The target is a chemotaxis protein from Erysipelotrichaceae, possibly a single domain of it.

Target sequence: MATITTNKTKQVVMRNRIDVDGVPCKFQEYTINSDDPAKFNKSEWEADEAAKQLYKENRVAIRTAEAEFEDEVFALSEAMEAEKRRS

Starting minibinder: QSLREEIEDFIEFALDVVEDIEEELDEDDEGERRRERIRAFLRLLEEARRRFLRSGDRRAWREFRRVLFRELEAL

Backbone model:
Amino acid sequence: MATITTNKTKQVVMRNRIDVDGVPCKFQEYTINSDDPAKFNKSEWEADEAAKQLYKENRVAIRTAEAEFEDEVFALSEAMEAEKRRS
Amino acid sequence: QSLREEIEDFIEFALDVVEDIEEELDEDDEGERRRERIRAFLRLLEEARRRFLRSGDRRAWREFRRVLFRELEAL
């Protein structure tokens, strides 16, 4: 009798748009794979050329917001690691 | 990105911000108070660098980074 097992995986994409006074400035995207949540991928980009100046003028506040979102991504990756260990 | 790279990237960013602030300082009483806050921040930054590069504790670093962002914003 053959032993049958399965290996179910999922991918979570987390995206953030950072606005300055209602104007889109910076985007972040993180991709987390359940089979190796600790090695999530990231990309980021400016909304347009004008956003580069907007970023420079508000760089500490925007960088803070970016870091806060990254912390949320990290928390999810750790939760997915914990779930993997319980199964 | 390694923990060393995360810490060094933050330090480089923070030093760039401090440099820009220092270019704006006057020699009046407010300028001296801001200089004192900058010195305190730079001490905190160096202490964090040493502590977290030694410990390797990424979670603790990210928690402390929130404090550093708040202090940097207040300069």

All structures and binding effects described here are predicted by computation, and none is measured in a laboratory.

## Trial 1: D16 and F69

Binding-wise, the binder with D16→E and F69→Y is predicted to be essentially unchanged, so the starting design stays. Position 16, in helix 1, only grazes target R59 with either acid. In helix 3, Y69 keeps the phenylalanine's contacts with target R63, T64 and A67. Its hydroxyl allows a hydrogen bond to R63, without evident benefit.

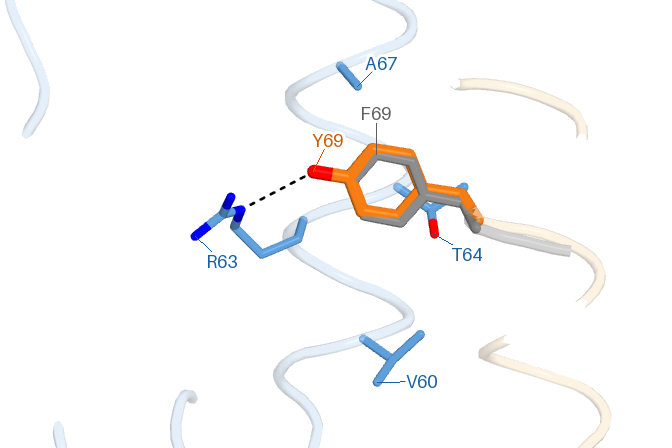
F69→Y beside target V60, R63, T64 and A67, with the old side chain gray, the new one orange and target residues blue. The close-ups each come from a single predicted structure, whose polar contacts are dashed; a bond that most other predictions lack is treated as absent in the text.

## Trial 2: F13 and R58

What F13→L with R58→L does to predicted binding is weaken it. Binder F13, in helix 1, lies against target R59, V60 and R63, while R58, in helix 3, merely brushes target F74. The variant cannot be placed reliably, but lost ring surface is a plausible cause.

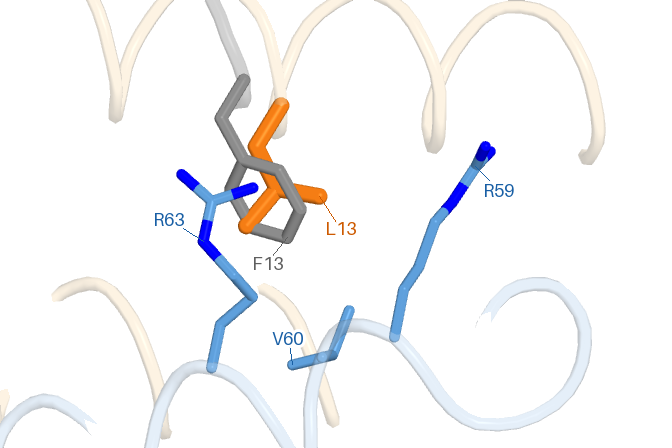
F13→L with target R59, V60 and R63.

## Trial 3: D26, G31 and R51

In this binder, D26→E, G31→E and R51→E do not appreciably alter predicted binding, and are not kept. These loop and helix 2 positions make no lasting contact with the target before or after, which probably explains why the added negative charge matters little.

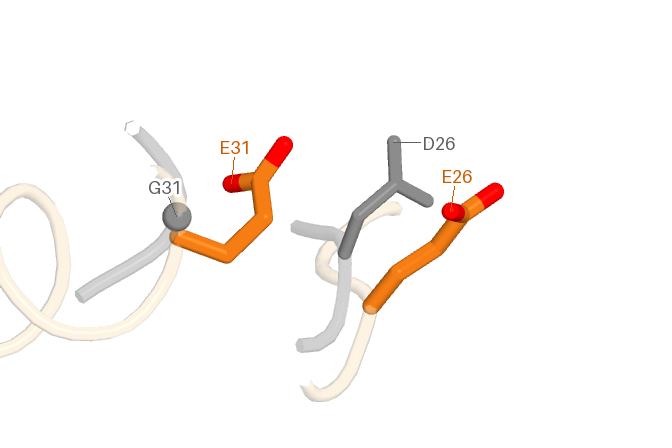
D26→E and G31→E, with no target residue near enough to draw.

## Trial 4: R62 and R65

Versus the best design so far, R62→S with R65→V is predicted to bind far worse. In the binder's helix 3, R62 rests against target F74, and R65 forms salt bridges with target E70 and D71. Short, neutral side chains offer neither the reach nor the charge, which may be why no dependable complex emerges.

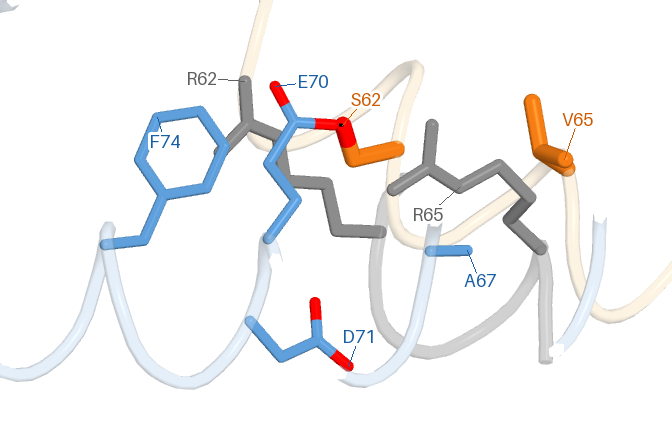
R62→S and R65→V with target A67, E70, D71 and F74.

## Trial 5: F13 and R62

In terms of binding the target, F13→Y with R62→Q presumably makes the binder inferior. Y13 keeps target R63 but loses R59 and V60, and Q62 leaves target F74 to hydrogen-bond with D71. Binder E6 picks up F74, but binder V17 loses target V60, and the salt bridges from binder R59 to target E78 and binder R65 to target E70 disappear. The gains apparently fail to cover the losses.

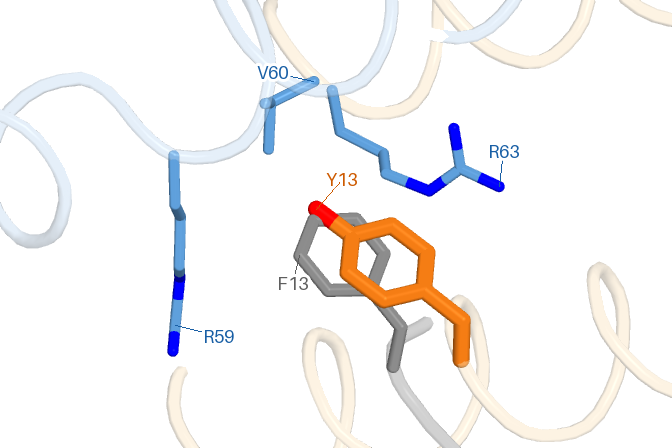
F13→Y with target R59, V60 and R63.

## Trial 6: F13 and F69

The F13→D, F69→Q variant is severely impaired in predicted binding, and its placement is uncertain. The original rings cover the target from R59 to A67. Polar replacements probably suit V60, A67 and the arginines' hydrocarbon stems poorly, even though aspartate complements arginine's charge.

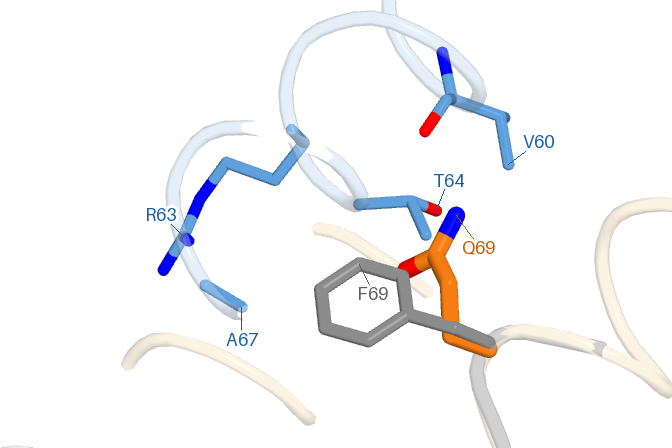
F69→Q, laid onto the earlier design's pose, with target V60, R63, T64 and A67.

## Trial 7: F13 and R66

The computed effect of F13→I with R66→Q is to weaken binding greatly, leaving no trustworthy model of the complex. Branched isoleucine may fit poorly where the flat ring meets target R59, V60 and R63. Glutamine cannot keep binder R66's salt bridge to target D71. Either swap could be responsible.

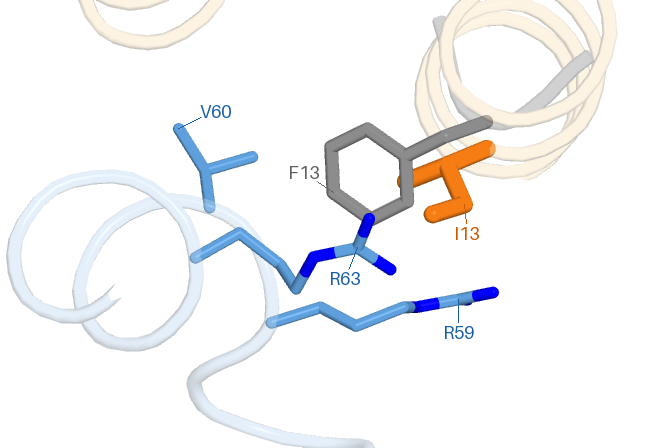
F13→I with target R59, V60 and R63.

## Trial 8: R62 and L72

Together, R62→L and L72→F reduce predicted binding. L62 still touches target F74, and F72, also in helix 3, still touches target V60. Binder F13 loses V60, while binder R65 and E73 gain hydrogen bonds to the target's A67 backbone and T64, respectively. These mixed changes do not clearly explain the decline.

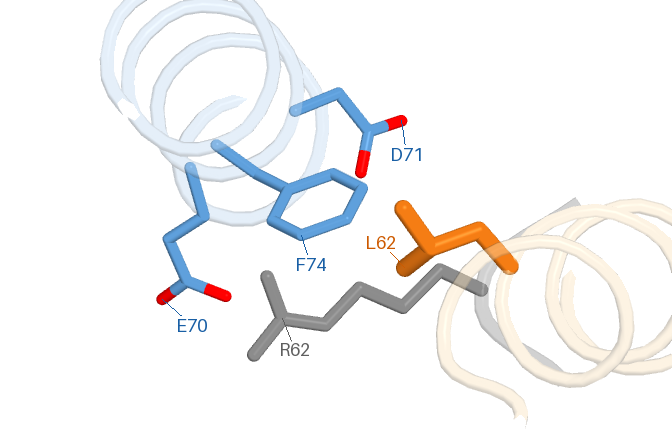
R62→L with target E70, D71 and F74.

## Trial 9: F13 and R65

Against the best design so far, F13→L with R65→M is expected to bind worse. L13 reaches target R59 and R63 but misses V60. M65 only skims target A67, escaping the like charge of target R63 but giving up the salt bridges to E70 and D71. New contacts from binder R62 and R66, to the target's A67 backbone and E68, apparently do not compensate.

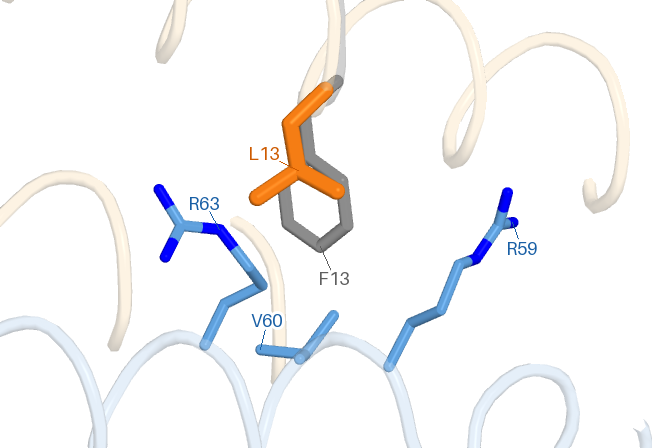
F13→L with target R59, V60 and R63.

## Trial 10: F13 and V17

F13→Q with V17→T presumably makes this a far inferior binder, and the prediction settles on no reliable arrangement. The original residues sit a turn apart in helix 1, both against target R59 and V60. Threonine keeps valine's shape, so the problem may be added polarity, the missing ring, or both.

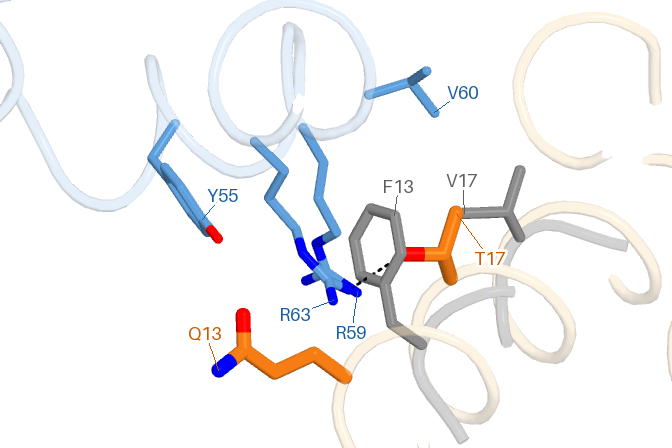
F13→Q and V17→T with target Y55, R59, V60 and R63.

## Trial 11: F13 and R58

Binding-wise, the F13→W, R58→Q variant is predicted to be improved, and it becomes the best design so far. W13 lies against target V60 and R63, where its broad ring plausibly suits a nonpolar side chain and an arginine stem. Q58 settles against target F74, which R58 hardly reached. Elsewhere, binder E73 moves from target V60 to T64, and binder E6 nears the like-charged target E70. Neither swap can be credited alone.

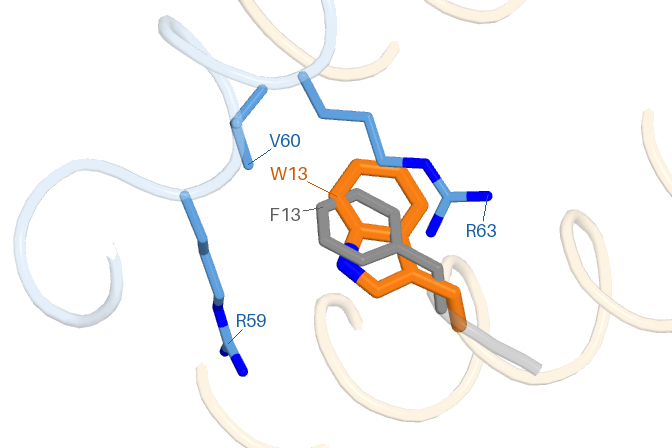
F13→W with target R59, V60 and R63.

## Trial 12: D20 and R65

What D20→Y with R65→M does to predicted binding is weaken it sharply, with no credible placement on the target. The swaps remove the charges behind binder D20's salt bridge to target R59 and binder R65's bridges to target E70 and D71. Nonpolar bulk seems a poor substitute for these pairings.

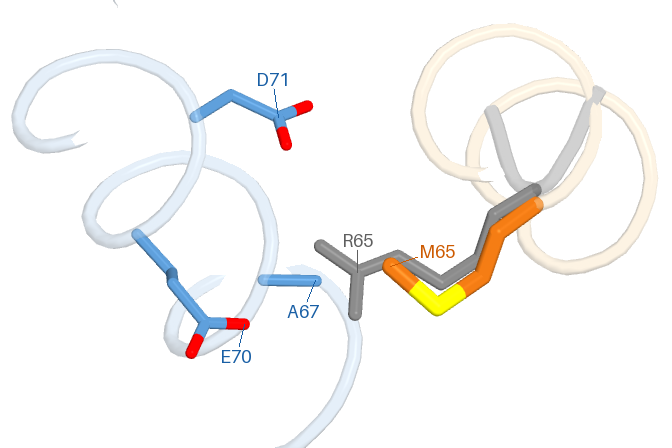
R65→M, laid onto the earlier design's pose, with target A67, E70 and D71.

## Trial 13: W13, R62 and R65

In this binder, W13→Y, R62→Y and R65→T greatly reduce predicted binding. The binder adopts a different pose: Y13 trades target V60 and R63 for Y55, Y62 meets target F40, K42 and F74, and T65 just brushes target R63. The arginines' salt bridges to target E70 and D71 are gone, suggesting that they help set the orientation.

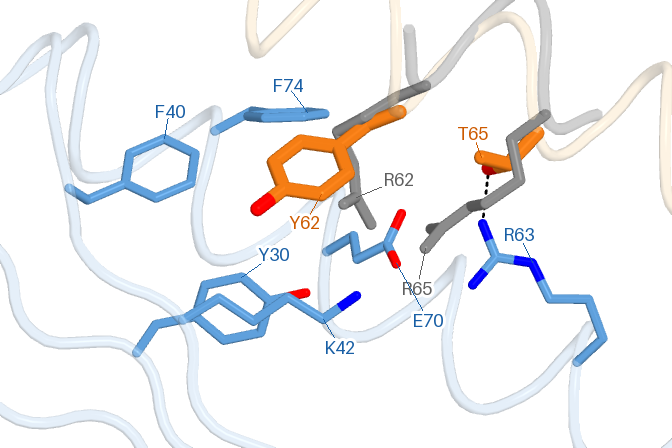
R62→Y and R65→T, with the old binder laid onto the new pose, beside target Y30, F40, K42, R63, E70 and F74.

## Trial 14: W13, R62 and F69

Versus the best design so far, the W13→D, R62→A, F69→Q variant is predicted to bind far worse. Both rings beside target R63 are lost, as is the arginine that reaches target E70 and F74. The resulting complex is too uncertain to interpret, though the outcome echoes trial 6.

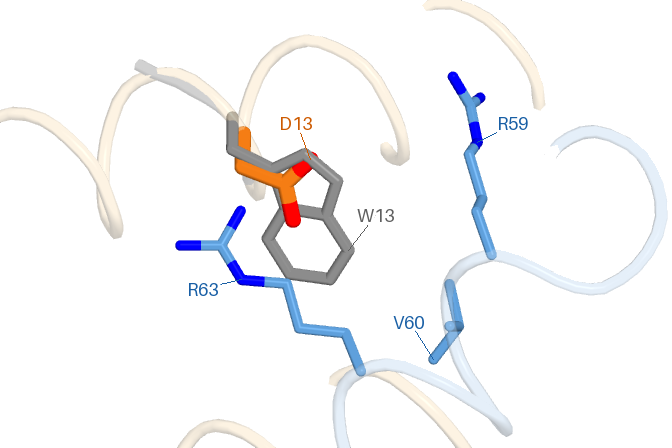
W13→D, laid onto the earlier design's pose, with target R59, V60 and R63.

## Trial 15: F10, R65 and F69

For binding the target, F10→I, R65→N and F69→Y presumably make the design much inferior, and no convincing pose appears. Binder F10, in helix 1, only grazes target R63, and Y69 is tolerated in trial 1. Suspicion therefore falls on N65, which lacks the charge to pair with target E70 and D71.

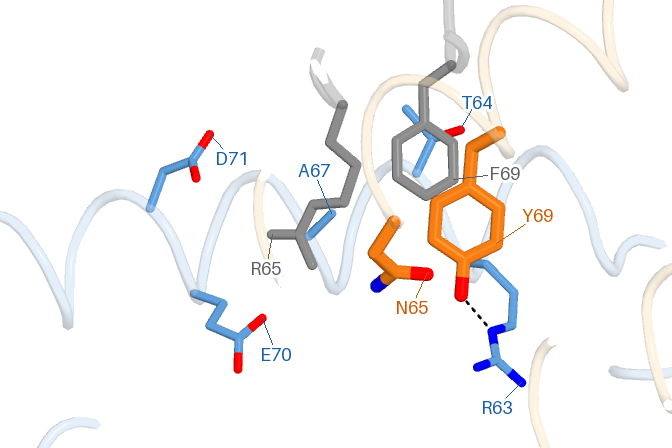
F69→Y and R65→N with target R63, T64, A67, E70 and D71.

## Trial 16: R62 and R66

The R62→K, R66→H variant is roughly unchanged in predicted binding and is not kept. The pose shifts: K62 leaves target E70 and F74 for D71, while H66 loses its hold on D71. Binder R59 and R65 lose their bridges to target E78 and E70, and binder V17 loses target V60. New contacts may offset this, including a salt bridge from binder D9 to target K42 and a hydrogen bond from binder W13 to target Y55.

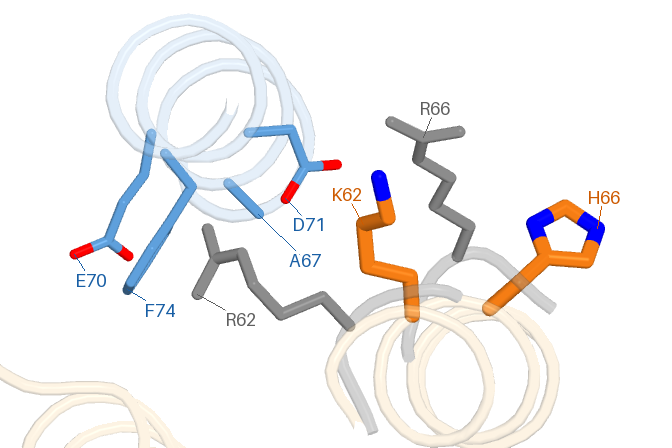
R62→K and R66→H with target A67, E70, D71 and F74.

## Trial 17: V17, R62 and R65

The modelled effect of V17→W, R62→N and R65→H is to weaken binding greatly, leaving the binder's position unresolved. Tryptophan may crowd target R59 and V60, where valine fits. Asparagine and mostly neutral histidine are also unlikely to replace the arginines' salt bridges to target E70 and D71.

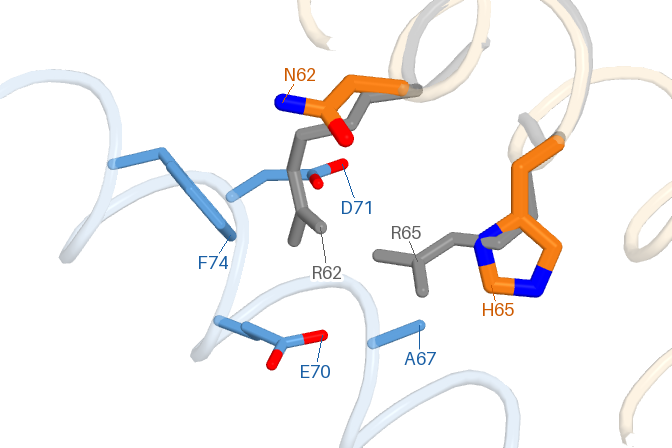
R62→N and R65→H, laid onto the earlier design's pose, with target A67, E70, D71 and F74.

## Trial 18: R54, F69 and E73

Together, R54→N, F69→L and E73→A boost predicted binding, giving a new best design so far. Binder position 54, in a loop, stays clear of the target. L69 keeps target R63 but lets go of T64 and A67. A73 gives up a hydrogen bond to target T64 and only skims V60, which binder V17 no longer touches. These thinner contacts do not explain the gain.

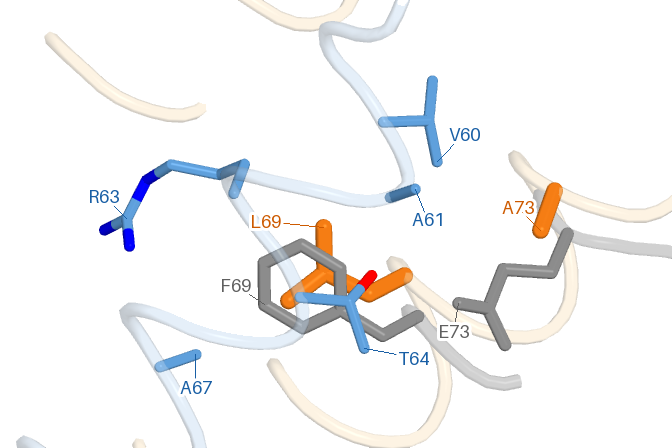
F69→L and E73→A with target V60, A61, R63, T64 and A67.

## Trial 19: D28 and R66

Versus the best design so far, D28→K with R66→N is predicted to bind better, and both swaps are kept. Loop position 28 has no lasting target contact either way. N66 replaces the salt bridge to target D71 with a hydrogen bond, binder F10 settles against target R63, and binder R65 no longer sits near that like charge. A neutral donor may suffice while neighboring arginines pair with D71, though K28 could also contribute.

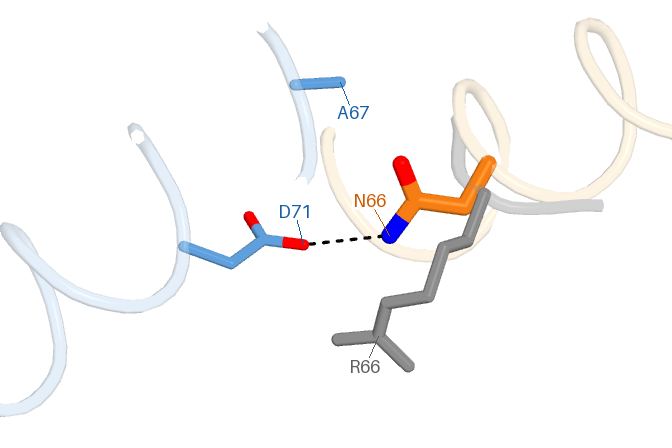
R66→N with target A67 and D71.

## What this target wants

The best design overall carries F13→W, D28→K, R54→N, R58→Q, R66→N, F69→L and E73→A. It is predicted to bind far better than the start, with a confidently modelled interface.

Final sequence: QSLREEIEDFIEWALDVVEDIEEELDEKDEGERRRERIRAFLRLLEEARRRFLNSGDQRAWREFRNVLLRELAAL

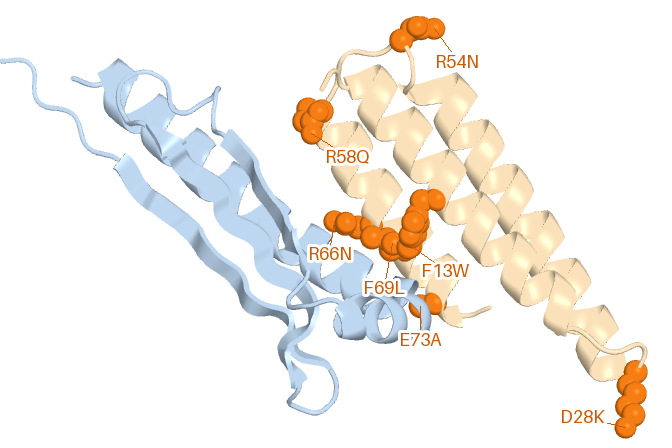
The final complex, with the target pale blue, the binder pale orange and side chains that differ from the start as orange spheres.

Because swaps always come in groups, preferences at single positions remain inferences. Around target R59, V60 and R63, the predictions favor nonpolar cover from binder F10, W13, V17, L69 and L72, with D20 pairing with target R59. Position 13 appears to suit a large ring, and the final W13 also hydrogen-bonds to target Y55. Position 69 accepts leucine or an aromatic ring.

Around target E70, D71 and E78, the predictions favor long, positive side chains at binder positions 62 and 65. R62 bridges to D71 and E78 and joins Q58 against target F74, while R65 bridges to E70 and D71. Binder position 66 can be a neutral hydrogen-bond donor.

The predictions argue against replacing binder R65, removing the charge at 62, putting aliphatic or small polar residues at 13, or placing glutamine at 69. More tentatively, they favor leaving binder V17 and D20 alone.